# Designing a minibinder against Yersinia cellulose synthase operon protein D

How can a small helical protein grip a surface that is both greasy and polar? This site on Yersinia cellulose synthase operon protein D is mostly helical and mixes aromatic and aliphatic side chains with asparagines and glutamines. A binder must cover the nonpolar parts without leaving polar groups stranded.

Target sequence: MQENNDLSQQLDYYRQHQHQSGWQNVVQVLFLGIQANAENADARAFLHSMGANLAQQQQLPLSHTVGELEDNINRLWANYHWGFVHIDANEQEIRLTHSAWPNTDNAGEQKQWKSAFAAFLAGIYGTWLNQQGGDPEINARWLDNEIEGPLVFRYKRGI

Starting 63-residue binder: KFSPRLKKFALRQLRILMVLLREDPDPSPEDREFLKVFIKQLADEDDEAAEFYKEFAEEEEKQ

Predicted starting complex, target first:
Amino acid sequence: MQENNDLSQQLDYYRQHQHQSGWQNVVQVLFLGIQANAENADARAFLHSMGANLAQQQQLPLSHTVGELEDNINRLWANYHWGFVHIDANEQEIRLTHSAWPNTDNAGEQKQWKSAFAAFLAGIYGTWLNQQGGDPEINARWLDNEIEGPLVFRYKRGI
Amino acid sequence: KFSPRLKKFALRQLRILMVLLREDPDPSPEDREFLKVFIKQLADEDDEAAEFYKEFAEEEEKQ
């Protein structure tokens, strides 16, 4: 049970250096509890709405470049200790790669927390991109295809 | 529109977060903003949450 604990402790150490005090743990309990008390689609919709509402309250300065937008977002994420984002844009889509996001120490809850946090971030990123000049009918969509890596979102007309 | 069970659970957790915020000797403005956003989301759909939002706003004015 504890024999591979050294590698796990190293990963937890890096995660804890990205974590704020007890507030982050309580937010994780809230998000996981929402998932436990609703059907998956309802929980995702609620968490997405929470993210969108946060983005309405935390509006970003108008950015002239993708790099400027990325810098403004990452300044905010650094204050929250929620990792950082890299934004790639082309004529067909905007892709956001969110790395070093806070994870739970409880292995049995990591998939649920990842899904909850991704739904929340999708609401945030979709709303910010709409505020920066995007189409309000476009949503940021989490691309659930990487279990152990960053969270990847796509903002594209037609989804 | 969210289920009554989810709304009741969420409101209970948000009250706990408010207690923790009060007990924090050096709270970040971001923590307070998070709590306000989450309460507001429920307040538009639930009278109990609306009363809680009023309580929260009145405490901010005293600070």

All structures and outcomes here are computed, and none comes from an assay. Each design is compared with the parent sequence, the best one so far. Edits are always in the binder, and target residues are labelled as such.

## 1. E30D and E33W

On the binder's second helix, E30 rests against target Y80, while E33 grazes target Q57 and Q58. What happens when one shortens and the other turns aromatic?

Result: The design scores about level with the parent sequence, which stays. D30 still meets target Y80, and W33 lies against target L54 and Q58, for no net gain.

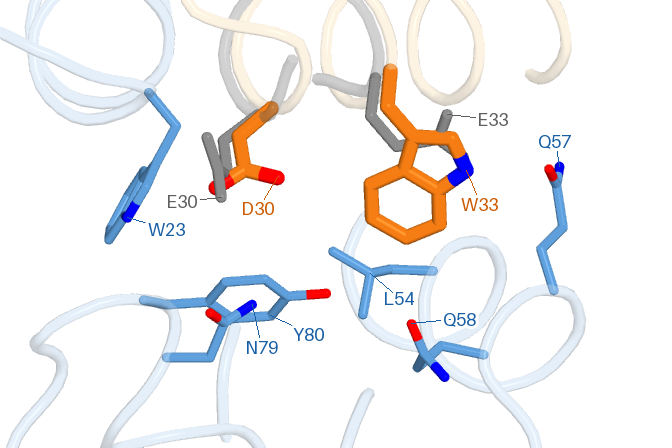
E30D and E33W near target L54, Q58 and Y80, with the old binder laid onto the new pose; old side chains are gray, new ones orange and target residues blue. Here and below, any dashes link polar atoms that lie close in one sampled model; a bond that most other predictions lack is treated as absent in the text.

## 2. L6Y and L35N

L6, on the first helix, nestles among target I34, A38 and F46. L35, on the second, brushes target W23. How do more polar replacements fare?

Result: The design is predicted to bind worse and is dropped. It cannot be placed reliably on the target. Tyrosine may crowd the space around position 6, or asparagine may destabilize its helix.

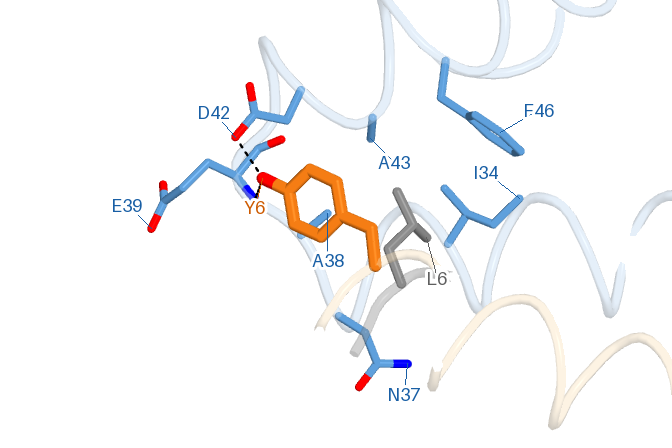
L6Y near target I34, A38 and F46.

## 3. F9W

F9, on the first helix, lies across target G33, I34 and N37. What does a larger ring do here?

Result: The modelled interaction gets far stronger, and F9W enters the parent sequence. W9 keeps those neighbors and also reaches target L30. Target G33 has no side chain, which probably leaves room for the broad indole to lie against the helix. Binder F34 also picks up target L30 and F31.

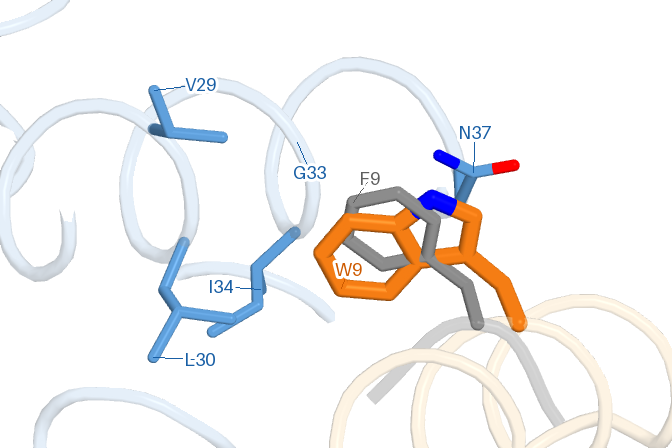
F9W near target L30, G33, I34 and N37.

## 4. Q13M and D31M

Q13, on the first helix, touches target L30, and D31, on the second, touches target W23. How does methionine do at both positions?

Result: The pair is computed to be favorable, and both edits are carried forward. M13 stays on target L30, while M31 spans target W23 and V27. Flexible nonpolar chains plausibly suit these neighbors better than an amide and an acid, though the design cannot separate the two effects.

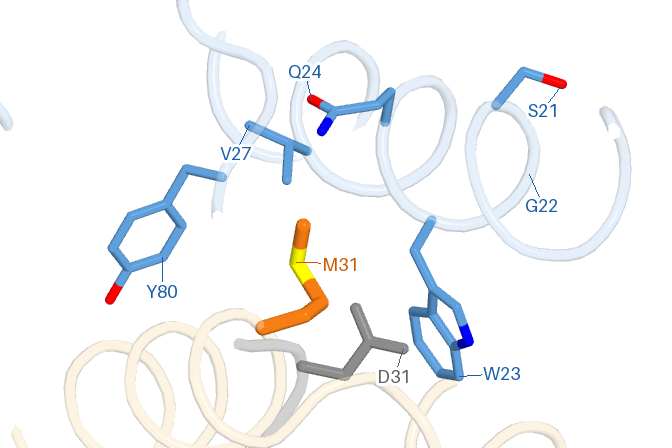
D31M near target W23, Q24 and V27.

## 5. L21I and E33D

L21, on the first helix, contacts target W23, and E33 lies against target Q57 and Q58. Do these conservative edits matter?

Result: Together they are predicted to be harmless but no help, and neither is kept. I21 loses steady contact with target W23, while D33 hydrogen-bonds to target Y80. The loss and the gain may offset each other.

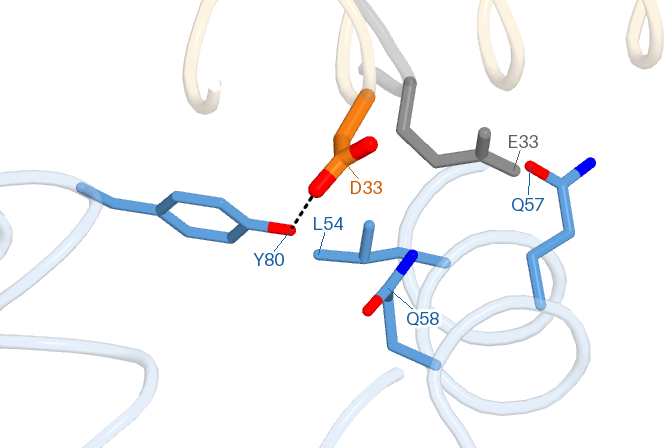
E33D near target Q57, Q58 and Y80.

## 6. K8E and Q41V

K8 has no steady target partner. Q41, on the second helix, sits against target F46, S49 and M50, hydrogen-bonding to the backbone there and to target N53. What follows from a charge reversal and an amide's removal?

Result: The modelled interaction is essentially unchanged, so the parent sequence stands. E8 stays clear of the target. V41 keeps the packing without the hydrogen bonds, suggesting that those bonds are dispensable.

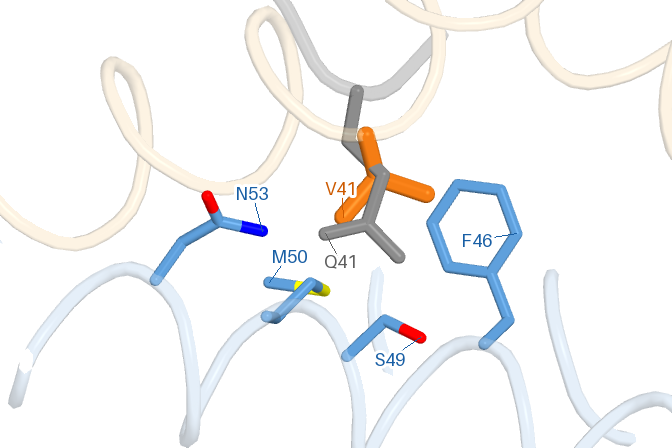
Q41V near target F46, S49, M50 and N53.

## 7. F34E

F34, on the second helix, is surrounded by target V27, F31, M50, W82 and F120. What does glutamate do in its place?

Result: The edit is predicted to be very harmful and is discarded. No dependable bound arrangement emerges. Burying a carboxylate in this nonpolar pocket would likely cost its hydration, besides forfeiting the ring's packing.

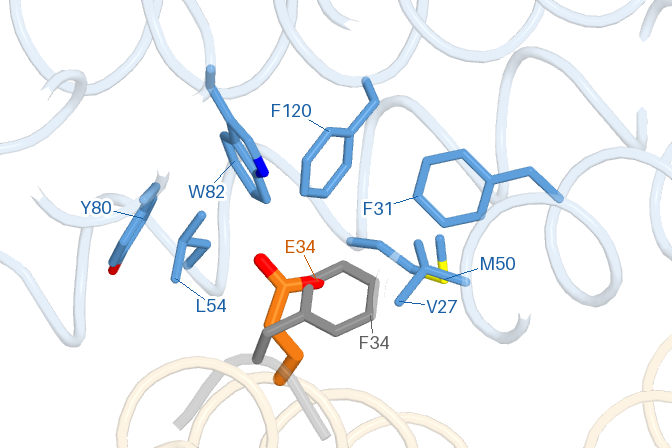
F34E near target V27, F31, M50, W82 and F120.

## 8. R5E and M13L

R5, on the first helix, hydrogen-bonds to the backbone of target A36 and leans on target N37. M13 touches target L30. How do an acid and a branched chain compare?

Result: This design scores far below the parent sequence and is set aside. L13 still meets target L30, but E5 hardly reaches target N37. Glutamate cannot donate a hydrogen bond to a backbone carbonyl, making R5E the likelier cause, though it is not isolated.

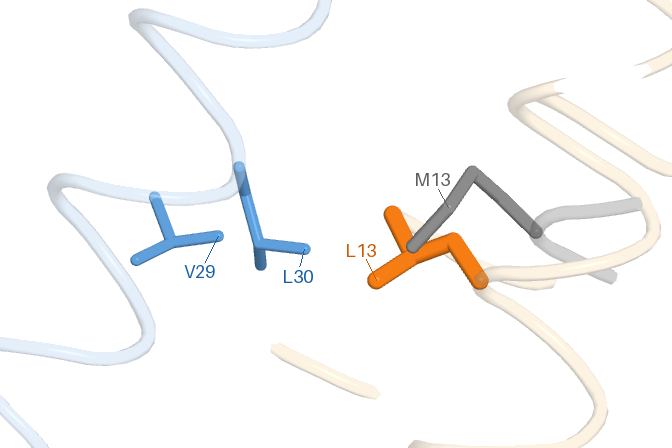
M13L near target V29 and L30.

## 9. E30N and M31S

E30 contacts target N79 and Y80, with hydrogen bonds to both, and M31 covers target W23 and V27. What happens with shorter, neutral polar residues?

Result: Binding is predicted to be worse, and the parent sequence is retained. N30 touches only target Y80, and S31 only target W23. Reduced nonpolar cover, lost hydrogen bonds or both could be responsible.

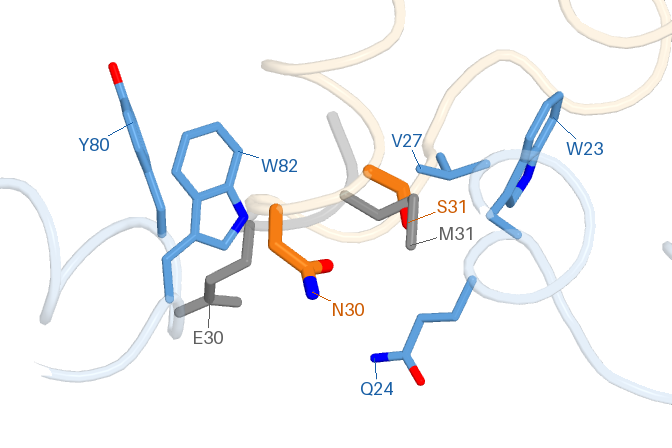
E30N and M31S near target W23, V27 and Y80, with the old binder laid onto the new pose.

## 10. F34W

F34 occupies the pocket lined by target V27, F31, M50, W82 and F120. How does tryptophan fare there?

Result: The edit is computed to be strongly unfavorable and is not kept. W34 retains those neighbors and adds target L30 and L54, so contacts alone do not explain the drop. The larger ring may strain the fit, as hinted by binder L21 leaving target W23.

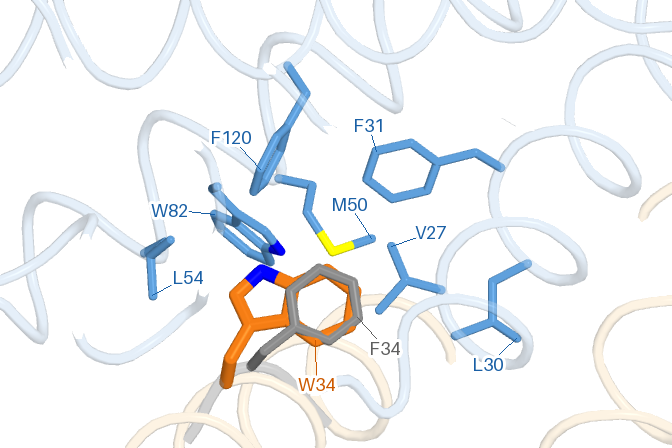
F34W near target V27, F31, M50, W82 and F120.

## 11. L20A and E30L

L20, on the first helix, touches target W23, while E30 hydrogen-bonds to target N79 and Y80. What comes of trimming one and making the other nonpolar?

Result: The modelled interaction gets weaker, and both edits are dropped. A20 has no steady contact, and L30 of the binder keeps only target Y80. Binder P27 and L35 also leave target W23, so uncovering that ring may contribute.

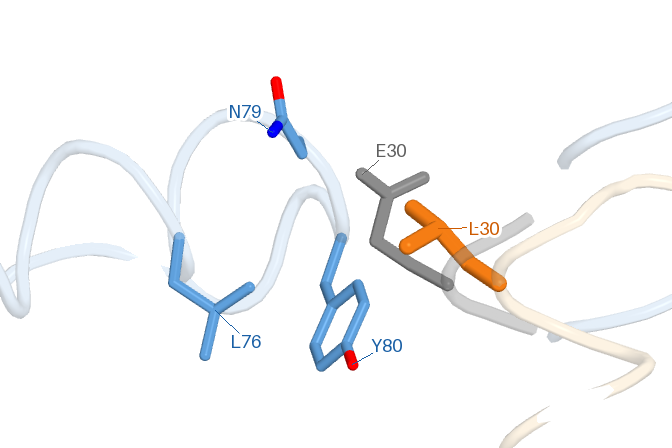
E30L near target L76, N79 and Y80.

## 12. W9N and F34M

W9 covers target L30, G33, I34 and N37, and F34 sits in the pocket by target F31 and F120. What if neither is aromatic?

Result: The design is predicted to bind far worse and is abandoned. The binder shifts. N9 touches target I34 and hydrogen-bonds to the backbone of target A36, while M34 meets only target L54 and W82. Losing both rings probably removes much of the shape match.

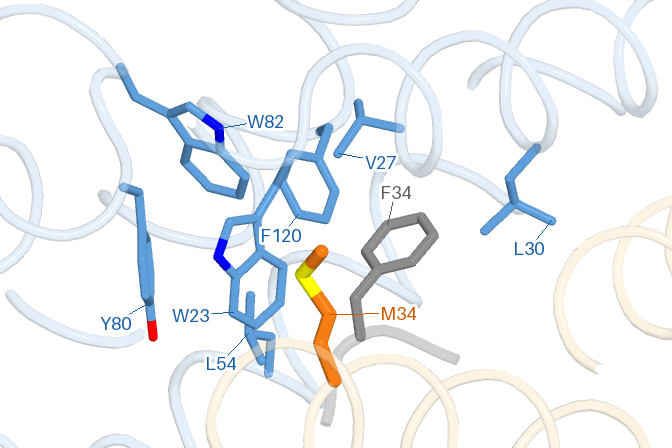
F34M near target L54, W82 and F120.

## 13. R12E and V37A

R12, on the first helix, has no steady target contact. V37, on the second, meets target M50, N53, L54 and Q57. What do an opposite charge and a smaller side chain bring?

Result: The design scores above the parent sequence and replaces it, carrying both edits forward. A37 packs against target N53 and L54, and its backbone hydrogen-bonds to target N53 and Q57. Binder K36 and K40 gain contacts too, so alanine may let the helix settle closer. E12 stays off the target but could contribute through charge.

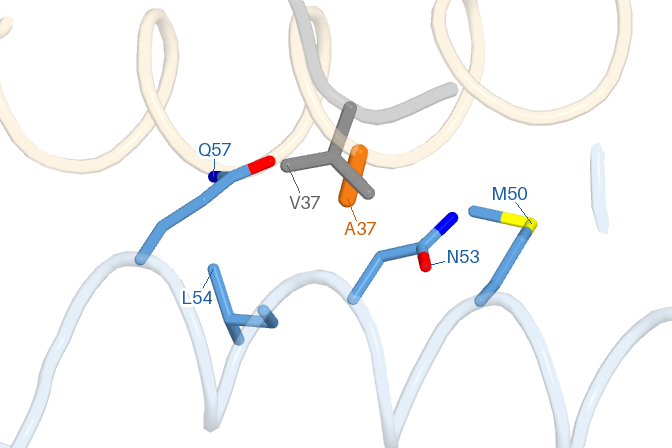
V37A near target M50, N53, L54 and Q57.

## 14. E30P and F38M

E30 rests on target N79 and Y80. F38, on the second helix, contacts target L30, F46 and M50. How do proline and methionine serve?

Result: The pair is predicted to be harmful, and the parent sequence stays. P30 keeps the same neighbors, but M38 misses target F46. The lost aromatic contact may matter, as may proline's constraint on the backbone.

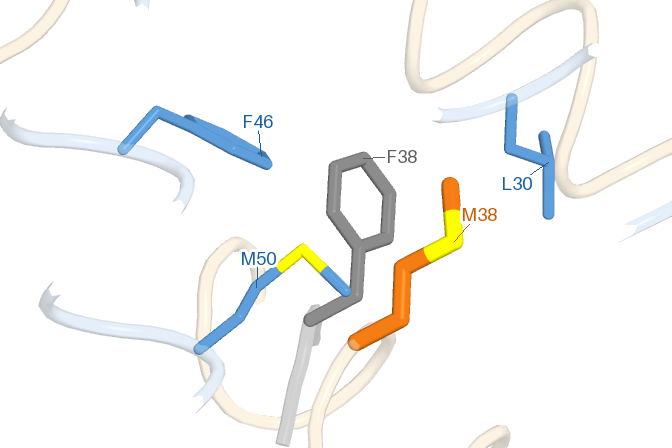
F38M near target L30, F46 and M50.

## 15. K36R

K36, on the second helix, lies against target Q57. Does a different positive group change anything?

Result: The edit is computed to be neutral and is not adopted. R36 touches the same glutamine, so either long, basic side chain seems adequate.

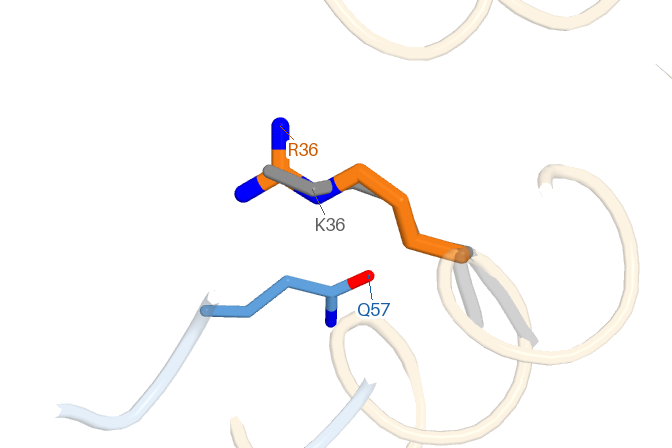
K36R near target Q57.

## 16. M13Q and E33Q

M13 contacts target L30. E33 hydrogen-bonds to target Q57 and touches target Q58. What does glutamine do at each position?

Result: The design is predicted to bind about as well, leaving the parent sequence in place. Q33 preserves the glutamate's contacts. Q13 keeps target L30 and hydrogen-bonds to target Q10 and Y14. Since this reverses Q13M, D31M may have supplied the gain in design 4, although the new bonds could mask a loss.

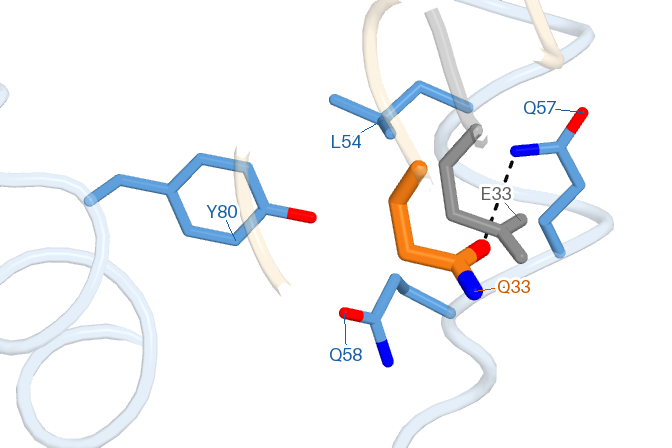
E33Q near target Q57, Q58 and Y80.

## 17. R5I

R5 bonds to the backbone of target A36 and packs against target N37. How does a nonpolar side chain compare?

Result: The modelled interaction gets much weaker, and the edit is rejected. I5 only skims target N37. Like glutamate, isoleucine has no side-chain hydrogen-bond donor, and this lone edit suggests that position 5 needs one.

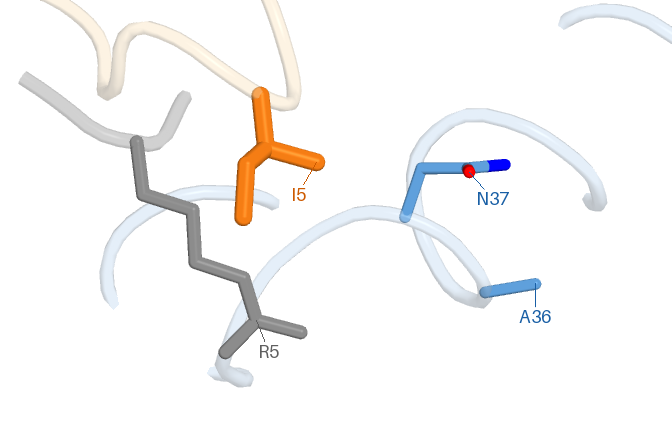
R5I near target A36 and N37.

## 18. E30Q and F34A

E30 touches target N79 and Y80, while F34 contacts target V27, L30, F31, M50, W82 and F120. What follows from neutralizing one and shrinking the other?

Result: The design scores far below the parent sequence and goes no further. Q30 hydrogen-bonds to the backbone of target Y80, but A34 reaches only target V27. The vacated pocket is the probable cause, in line with position 34's sensitivity to other edits.

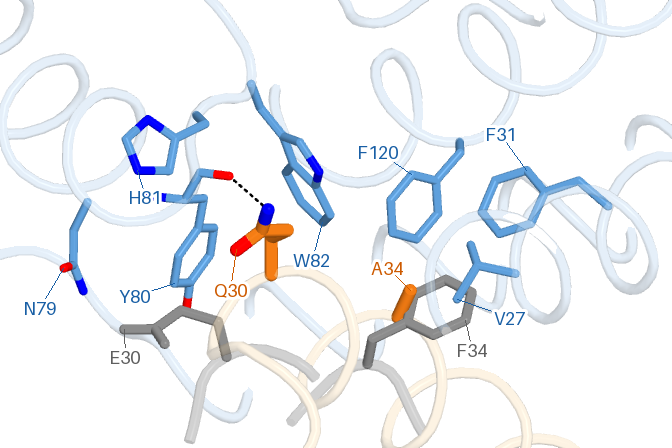
F34A and E30Q near target V27, F31, Y80, W82 and F120.

## 19. F2M and R5H

F2, in the binder's opening loop, touches target F46, and R5 engages target A36 and N37. How do methionine and histidine fare?

Result: The edits are predicted to be harmless, with no gain, and are not kept. M2 still meets target F46, and H5 hydrogen-bonds to target N37. Histidine can be a donor, which may explain why it is tolerated where glutamate and isoleucine appear not to be.

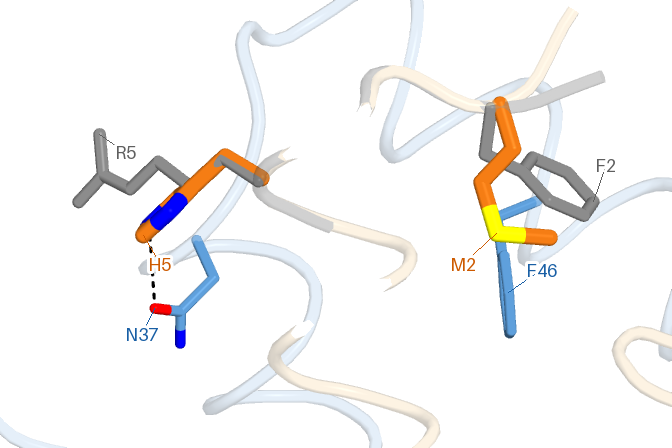
R5H and F2M near target N37 and F46, with the old binder laid onto the new pose.

## What this target wants from a binder

The best sequence overall is design 13, which carries F9W, R12E, Q13M, D31M and V37A. It is predicted to bind far better than the start, with a confidently modelled interface.

Final binder: KFSPRLKKWALEMLRILMVLLREDPDPSPEMREFLKAFIKQLADEDDEAAEFYKEFAEEEEKQ

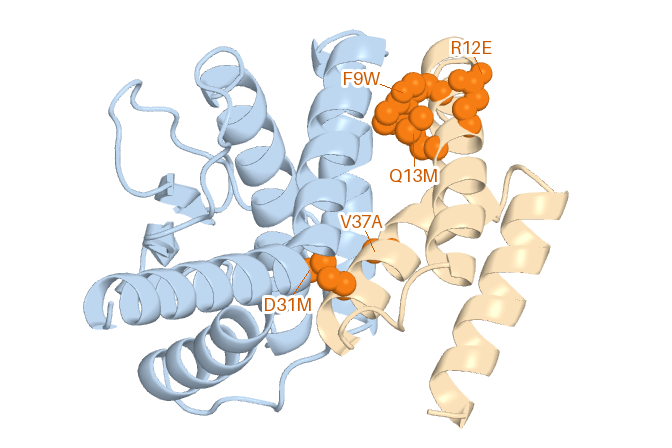
The final complex, with the target pale blue, the binder pale orange and side chains that differ from the start as orange spheres.

The predictions favor an interface built on rings of the right size: tryptophan at binder position 9, over target G33, and phenylalanine at 34, in the pocket around target F31, W82 and F120. At position 5 they favor a hydrogen-bond donor, arginine or histidine, facing target A36 and N37.

Paired edits give more tentative support to methionine at 31 beside target W23, alanine at 37 against target N53 and L54, leucine at 6, phenylalanine at 38 and an acid at 30. Binder positions 33, 36 and 41 look more forgiving.

The predictions argue against charge, extra bulk or a small side chain at 34, and against acidic or purely nonpolar residues at 5. Stripping nonpolar cover from target W23 also looks risky. Added contacts do not by themselves improve predicted binding, since each side chain must also fit its space.